# Nanobody design against a RelE/ParE family toxin

Target, a type II toxin-antitoxin system RelE/ParE family toxin from Pseudomonadota: MSRLIWSPQALLDVQRLYRFLASKNIDAAKRAVKSIRQGVKVLGQQPGVGRPVEDMEPEYREWLIDFGDSGYVAMYRIDGADVVILAVRHQREVGY

Starting nanobody, numbered sequentially along the chain: EVQLVESGGGLVQAGGSLRLSCVASGITISTNSMAWYRQPPGNERDWVATIQRSYAWYADSVKGRFTVSRDNAKNTLYLQMNSLEPEDTATYYCWDANNDIWGQGTLVTVSS

Backbone model:
Amino acid sequence: MSRLIWSPQALLDVQRLYRFLASKNIDAAKRAVKSIRQGVKVLGQQPGVGRPVEDMEPEYREWLIDFGDSGYVAMYRIDGADVVILAVRHQREVGY
Amino acid sequence: EVQLVESGGGLVQAGGSLRLSCVASGITISTNSMAWYRQPPGNERDWVATIQRSYAWYADSVKGRFTVSRDNAKNTLYLQMNSLEPEDTATYYCWDANNDIWGQGTLVTVSS
């Protein structure tokens, strides 16, 4: 079982996503953060389930987290006994 | 009660094909993140394939030979296994990532 580590950038991403949604609906923003944090927990148990990222080394993966009619994408790296959450974006964003 | 039940395993000769089924009850899996794992005799459980929405991806060892799919009307996940090799011998499990639920497994034996 791998240890799940949040990078500083990934934490900033979650805060950014929260603030964007909270300007519209604070309850939805709270649920989105909960969904993101819960949705990545599985990666500590099953690091290999995510999609390889095009043009990156095989240890870099993406994992889709559904939220309502849309979702978020977490980029992570398998680093030995660790799973490092590198970035989080809304699925409709371009890049991280 | 939520259950995942695998079926379709059996004995097959190398080069053959099998289709595994994983029937879900108590939940609808159409929007869930689902995966297939396998446990070779005497070994740990290894990841085989994942499906999220319409996207699917595979372990290198099965890429091009195995296809994961689902039929939402039947609430069933499939694993089509072609060009089977003796190294594919294992108990195959389906896993629902959203609920962290495993099936009981179905045994696939590939003989030469």

All structures and binding effects described here were inferred by computation, not observed in experiments.

## S33P

The first candidate placed proline at the nanobody's Ser33, a CDR1 residue that rested against Trp63 on a target strand. Predicted binding was greatly reduced, and the starting design remained the template. The complex could not be modelled reliably. Proline removes both the hydroxyl and the backbone NH, either of which may have helped shape CDR1.

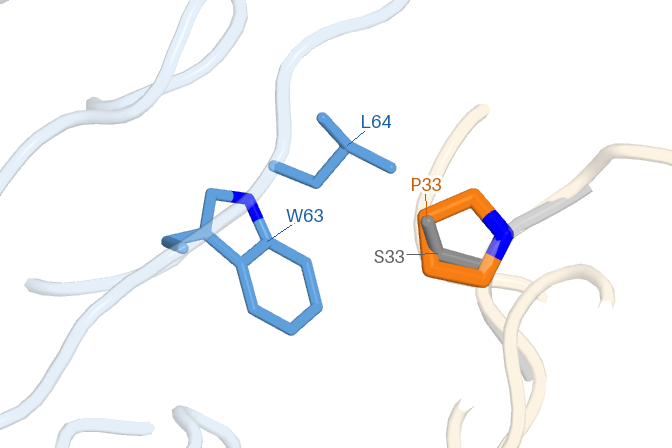
S33P overlaid on the template's pose near Trp63 and Leu64, with the old side chain gray, the new one orange and target residues blue. Only one of the repeated predictions is pictured each time, with dashes for its possible hydrogen bonds; the description keeps to bonds found in a majority of the models.

## Q52F

Gln52, in the binder's CDR2, lay against target Trp63 and Leu64 and hydrogen-bonded to the Leu64 backbone. Phenylalanine here brought a large predicted loss, with no dependable binding geometry. A hydrocarbon side chain cannot satisfy a strand's backbone polar groups, so the glutamine amide was probably missed.

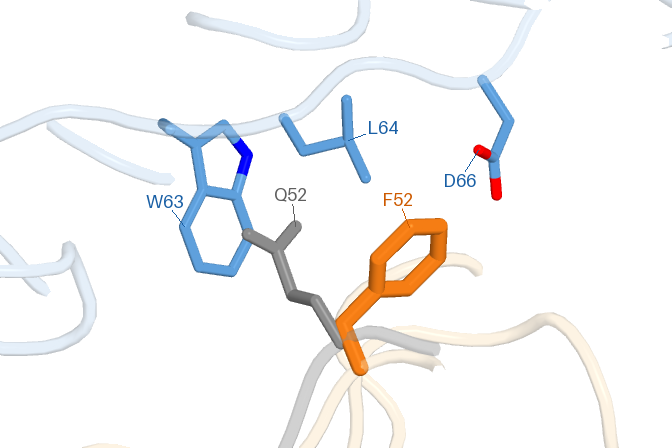
Q52F superimposed on the template's pose beside target Trp63, Leu64 and Asp66.

## S33A

Alanine removed just the hydroxyl from Ser33, the binder residue touching target Trp63. This candidate was predicted to bind far worse, and its placement was uncertain. Since alanine adds no bulk, the result suggested a role for the hydroxyl, although the serine had shown no hydrogen bond to the target.

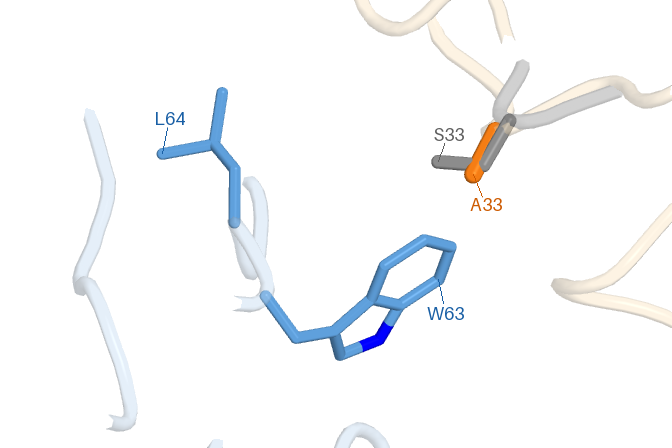
S33A with target Trp63 and Leu64.

## N32L

The neighboring CDR1 residue, Asn32, had no consistent contact with the target. Changing it to leucine improved predicted binding, and N32L became the template. Leucine made no lasting contact either, so the interface did not explain the gain. An indirect effect on the conformation of CDR1 was one possibility.

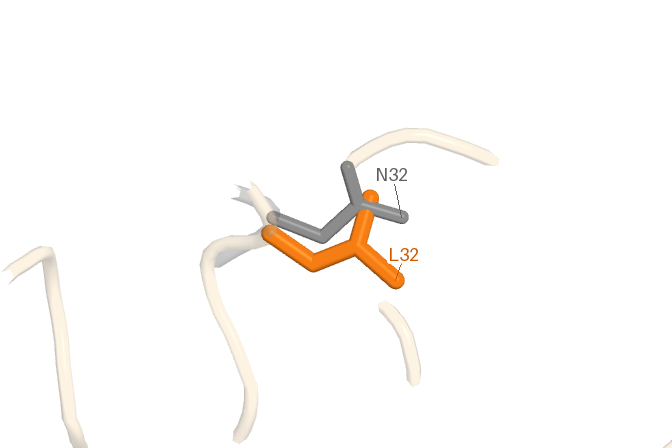
N32L, with no target residue near enough to be drawn.

## A35G

Ala35, at the end of the binder's CDR1, only grazed Val49 in a target loop. Glycine was computed to be strongly unfavorable relative to the N32L template, and no trustworthy complex emerged. So marginal a contact hardly accounted for this. Removing the methyl group may instead have loosened the nanobody's own backbone or local packing.

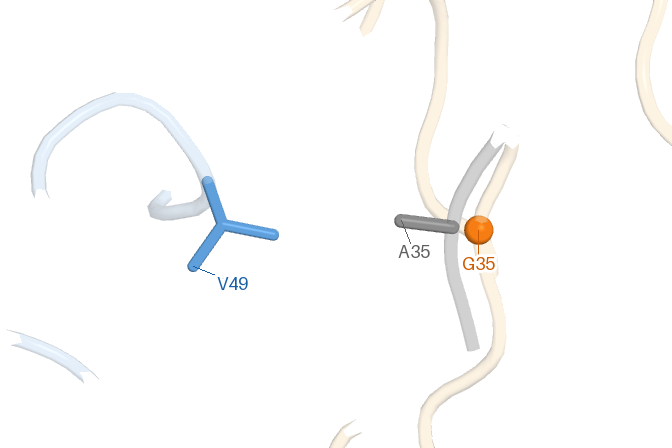
A35G placed on the template's pose next to target Val49.

## R53G

Arg53 in CDR2 formed a salt bridge with target Asp66, hydrogen-bonded to Gln91 and the Ser70 backbone, and leaned on Leu64. With glycine in its place, predicted affinity decreased sharply. The binding mode was left unresolved, plausibly because glycine offers neither the reach nor the charge to engage this polar patch.

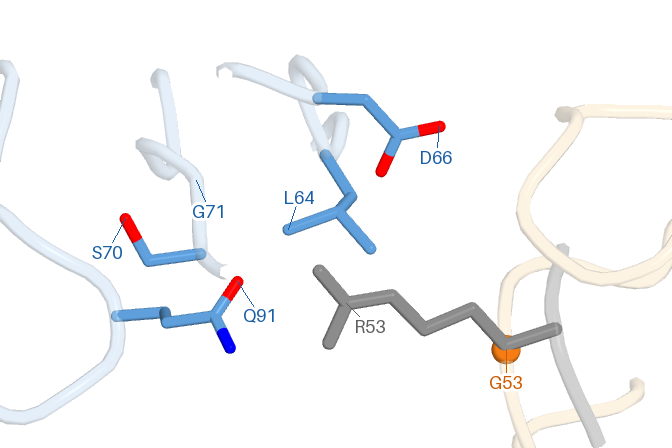
R53G with target Leu64, Asp66, Ser70, Gly71 and Gln91.

## R53L

Leucine was next substituted for the same arginine, which had linked the binder to target Leu64, Asp66, Ser70 and Gln91. The predicted loss was again large, and the model gave no credible docking arrangement. Leucine could in principle cover Leu64 but cannot pair with a carboxylate or donate side-chain hydrogen bonds. Both substitutions thus pointed to the importance of arginine's charged tip.

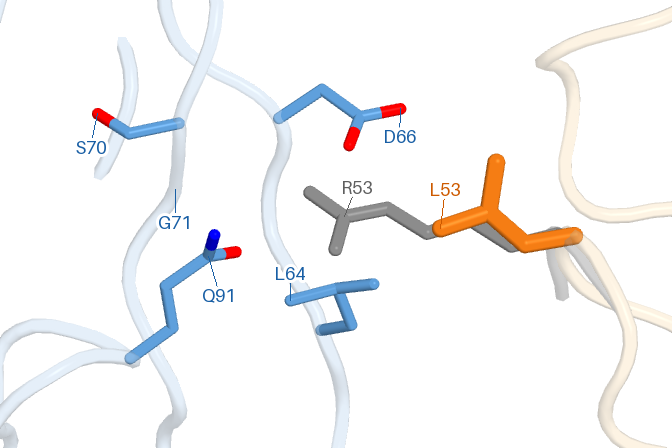
R53L overlaid on the template's pose among target Leu64, Asp66, Ser70, Gly71 and Gln91.

## S33L

This candidate put a larger, hydrophobic leucine at binder Ser33, against the ring of target Trp63. Predicted binding fell far below that of the template, and the nanobody's position could not be established. Leucine may have crowded the site, but the simplest reading was that it lacked serine's hydroxyl, as proline and alanine had.

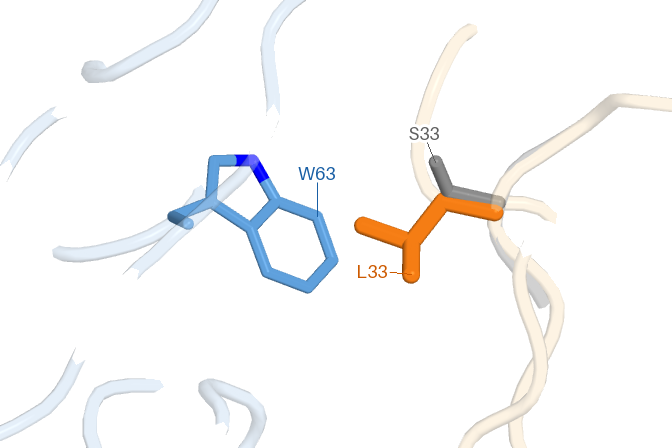
S33L superimposed on the template's pose beside target Trp63.

## W95F

Trp95, in the binder's CDR3, covered Val42 on a target helix along with loop residues Gln46 and Val49. Phenylalanine was predicted to bind much worse than the N32L template. The smaller ring kept Val42 and Gln46 but lost Val49, which the binder's framework Tyr37 now touched. Reduced coverage of Val49 by position 95 may have been costly in this template, with Tyr37 unable to compensate.

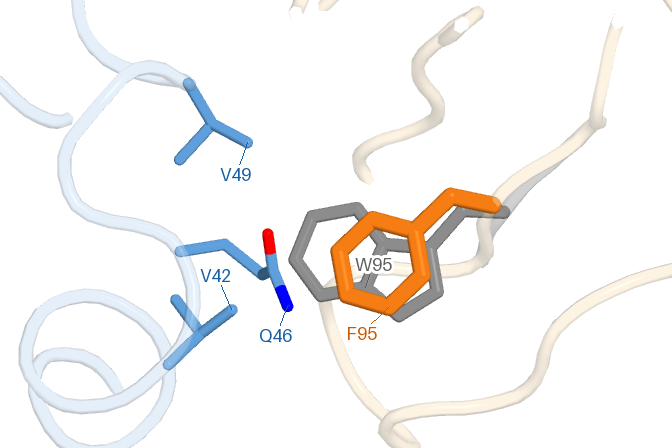
W95F with target Val42, Gln46 and Val49.

## W57Q

In the template, CDR2 residue Trp57 lay along target Gly50, Arg51 and Pro52 and made hydrogen bonds with the backbone of Val49 and Gly50. Glutamine greatly reduced predicted binding and yielded no reliable structure of the complex. It can form hydrogen bonds, but it probably could not replace the broad, rigid ring that spanned this loop.

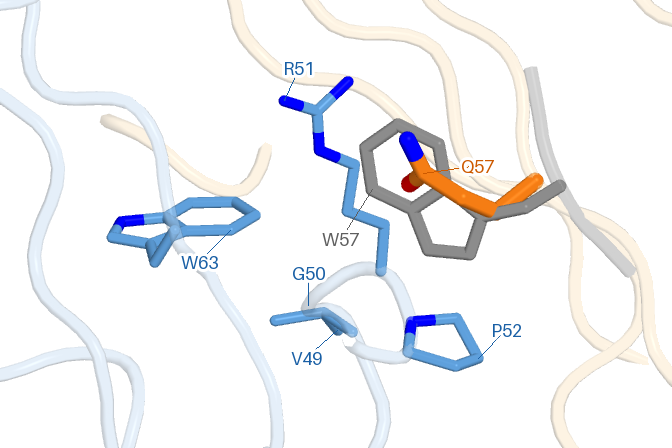
W57Q alongside target Val49, Gly50, Arg51, Pro52 and Trp63.

## Y55I

Tyr55, also in CDR2, only brushed target Arg51. Predicted affinity increased with isoleucine, and the mutation was carried forward to give an N32L+Y55I template. Ile55 touched Arg51 just as lightly, leaving the gain unexplained by contacts. The branched side chain might have influenced the CDR2 turn between Arg53 and Trp57.

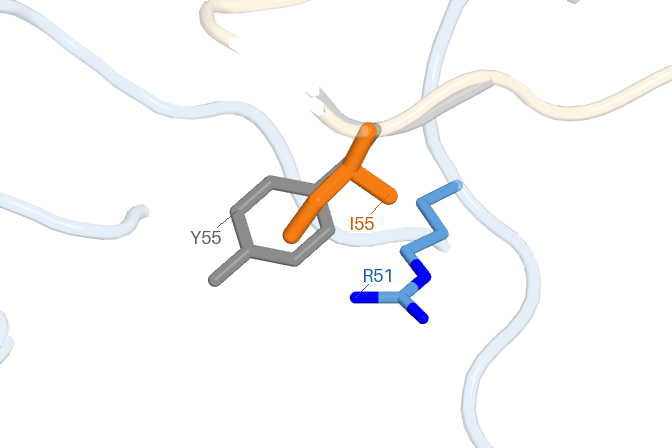
Y55I near target Arg51.

## S33P on N32L+Y55I

Proline was introduced into the new template at Ser33, which still met target Trp63. The mutation was again computed to be highly unfavorable. This time contacts could be read: Pro33 touched Trp63, while the binder's Thr50 no longer did. Merely touching the tryptophan was apparently insufficient, and serine may have helped arrange the binder residues around it.

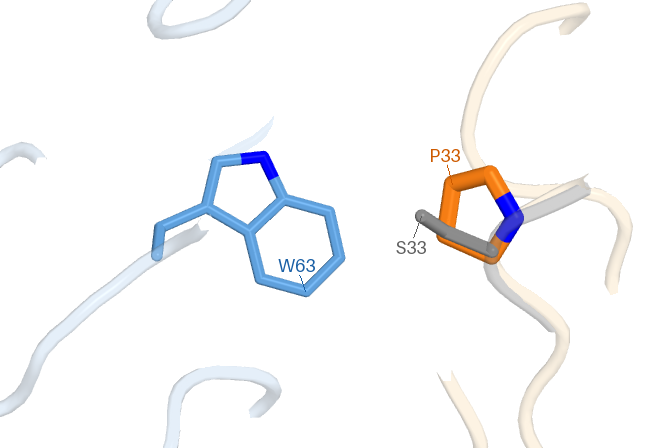
S33P with target Trp63.

## Q52V

Valine replaced binder Gln52, whose partners were target Trp63 and Leu64, including a hydrogen bond to the Leu64 backbone. Predicted binding was much reduced, and the pose was too uncertain to interpret. A small and a large nonpolar residue had now both fared poorly, suggesting that hydrogen bonding to the strand mattered more than size.

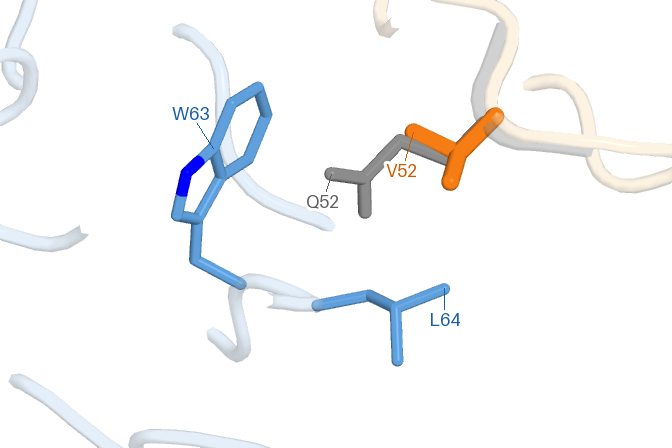
Q52V placed on the template's pose by target Trp63 and Leu64.

## W57Q on N32L+Y55I

Binder Trp57 still spanned target Gly50 to Pro52 and bonded to the Val49 and Gly50 backbone when glutamine was tried in this background. A large predicted loss followed, again without a well-defined complex. The same result on both templates supported the inference that this loop needed the indole's flat surface as well as a polar group.

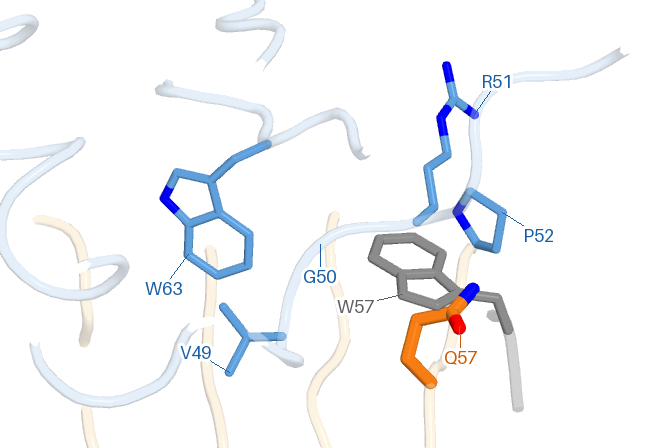
W57Q with target Val49 through Pro52, and Trp63.

## T50I

Thr50 in the binder's CDR2 sat against target Val49 and Trp63 and hydrogen-bonded to the Val49 backbone. The isoleucine candidate was predicted to bind far worse, and no convincing orientation was found for it. Isoleucine keeps threonine's branching but swaps the hydroxyl for an ethyl group, which likely removed the hydrogen bond and may have crowded the loop.

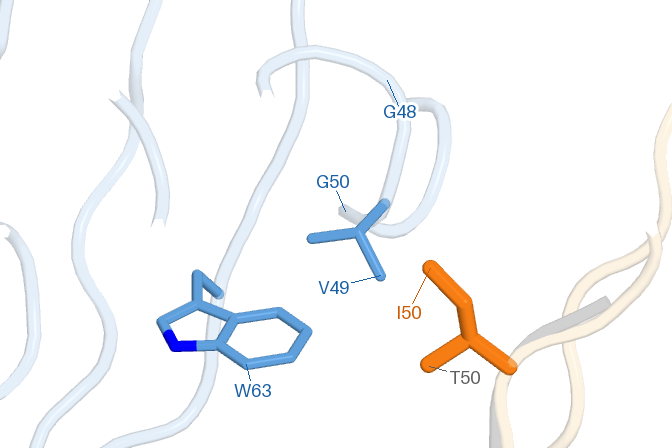
T50I overlaid on the template's pose near target Gly48, Val49, Gly50 and Trp63.

## W95F on N32L+Y55I

In this template, binder Trp95 contacted target Val42 and Gln46 but no longer Val49. Phenylalanine left predicted binding essentially unchanged and was not adopted. Phe95 retained both contacts. The contrast with the earlier W95F candidate suggested that the larger ring mattered mainly when it reached Val49.

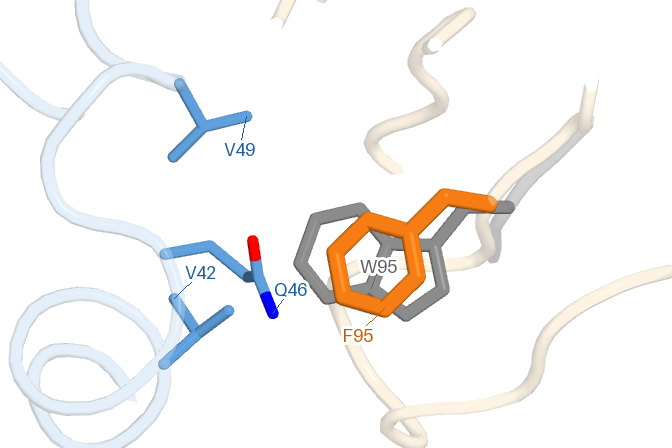
W95F in the N32L+Y55I background, with target Val42, Gln46 and Val49.

## The final design and what the target wants

The best design overall was N32L+Y55I: EVQLVESGGGLVQAGGSLRLSCVASGITISTLSMAWYRQPPGNERDWVATIQRSIAWYADSVKGRFTVSRDNAKNTLYLQMNSLEPEDTATYYCWDANNDIWGQGTLVTVSS

It was predicted to bind far better than the starting nanobody, with a moderately confident interface. Neither mutation added a direct contact.

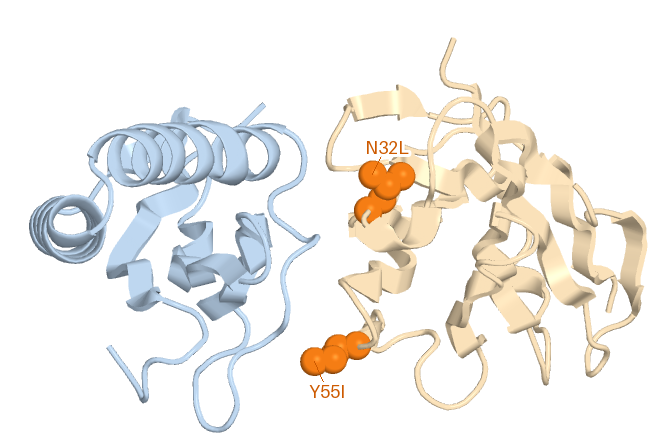
The whole final complex, with the target pale blue, the binder pale orange and the mutated Leu32 and Ile55 side chains as orange spheres.

The predictions favored a CDR2 that combined close packing with polar bonds, many of them to the target's backbone. Binder Thr50 supplied a compact hydroxyl side chain for Val49, and Gln52 an amide for Leu64. Arg53 provided a long, positive side chain for Asp66, Ser70 and Gln91, while Trp57 laid a large, hydrogen-bonding ring along the loop from Val49 to Pro52.

In CDR1, the models preferred Ser33 beside target Trp63 over every replacement tried, and alanine over glycine at position 35. Binder position 95 accommodated either aromatic tested over target Val42 and Gln46 in the final template, but tryptophan was the safer choice across backgrounds. Other binder contacts were never varied: Tyr37 and Trp102 with target Gln46, Trp47 with Gly48 and Val49, and Ala97 with Trp63.

The predictions argued against nonpolar replacements at binder positions 33, 50, 52 and 53, and against giving up the ring at 57. They favored keeping that core intact and using aliphatic residues at its margins, namely leucine at 32 and isoleucine at 55.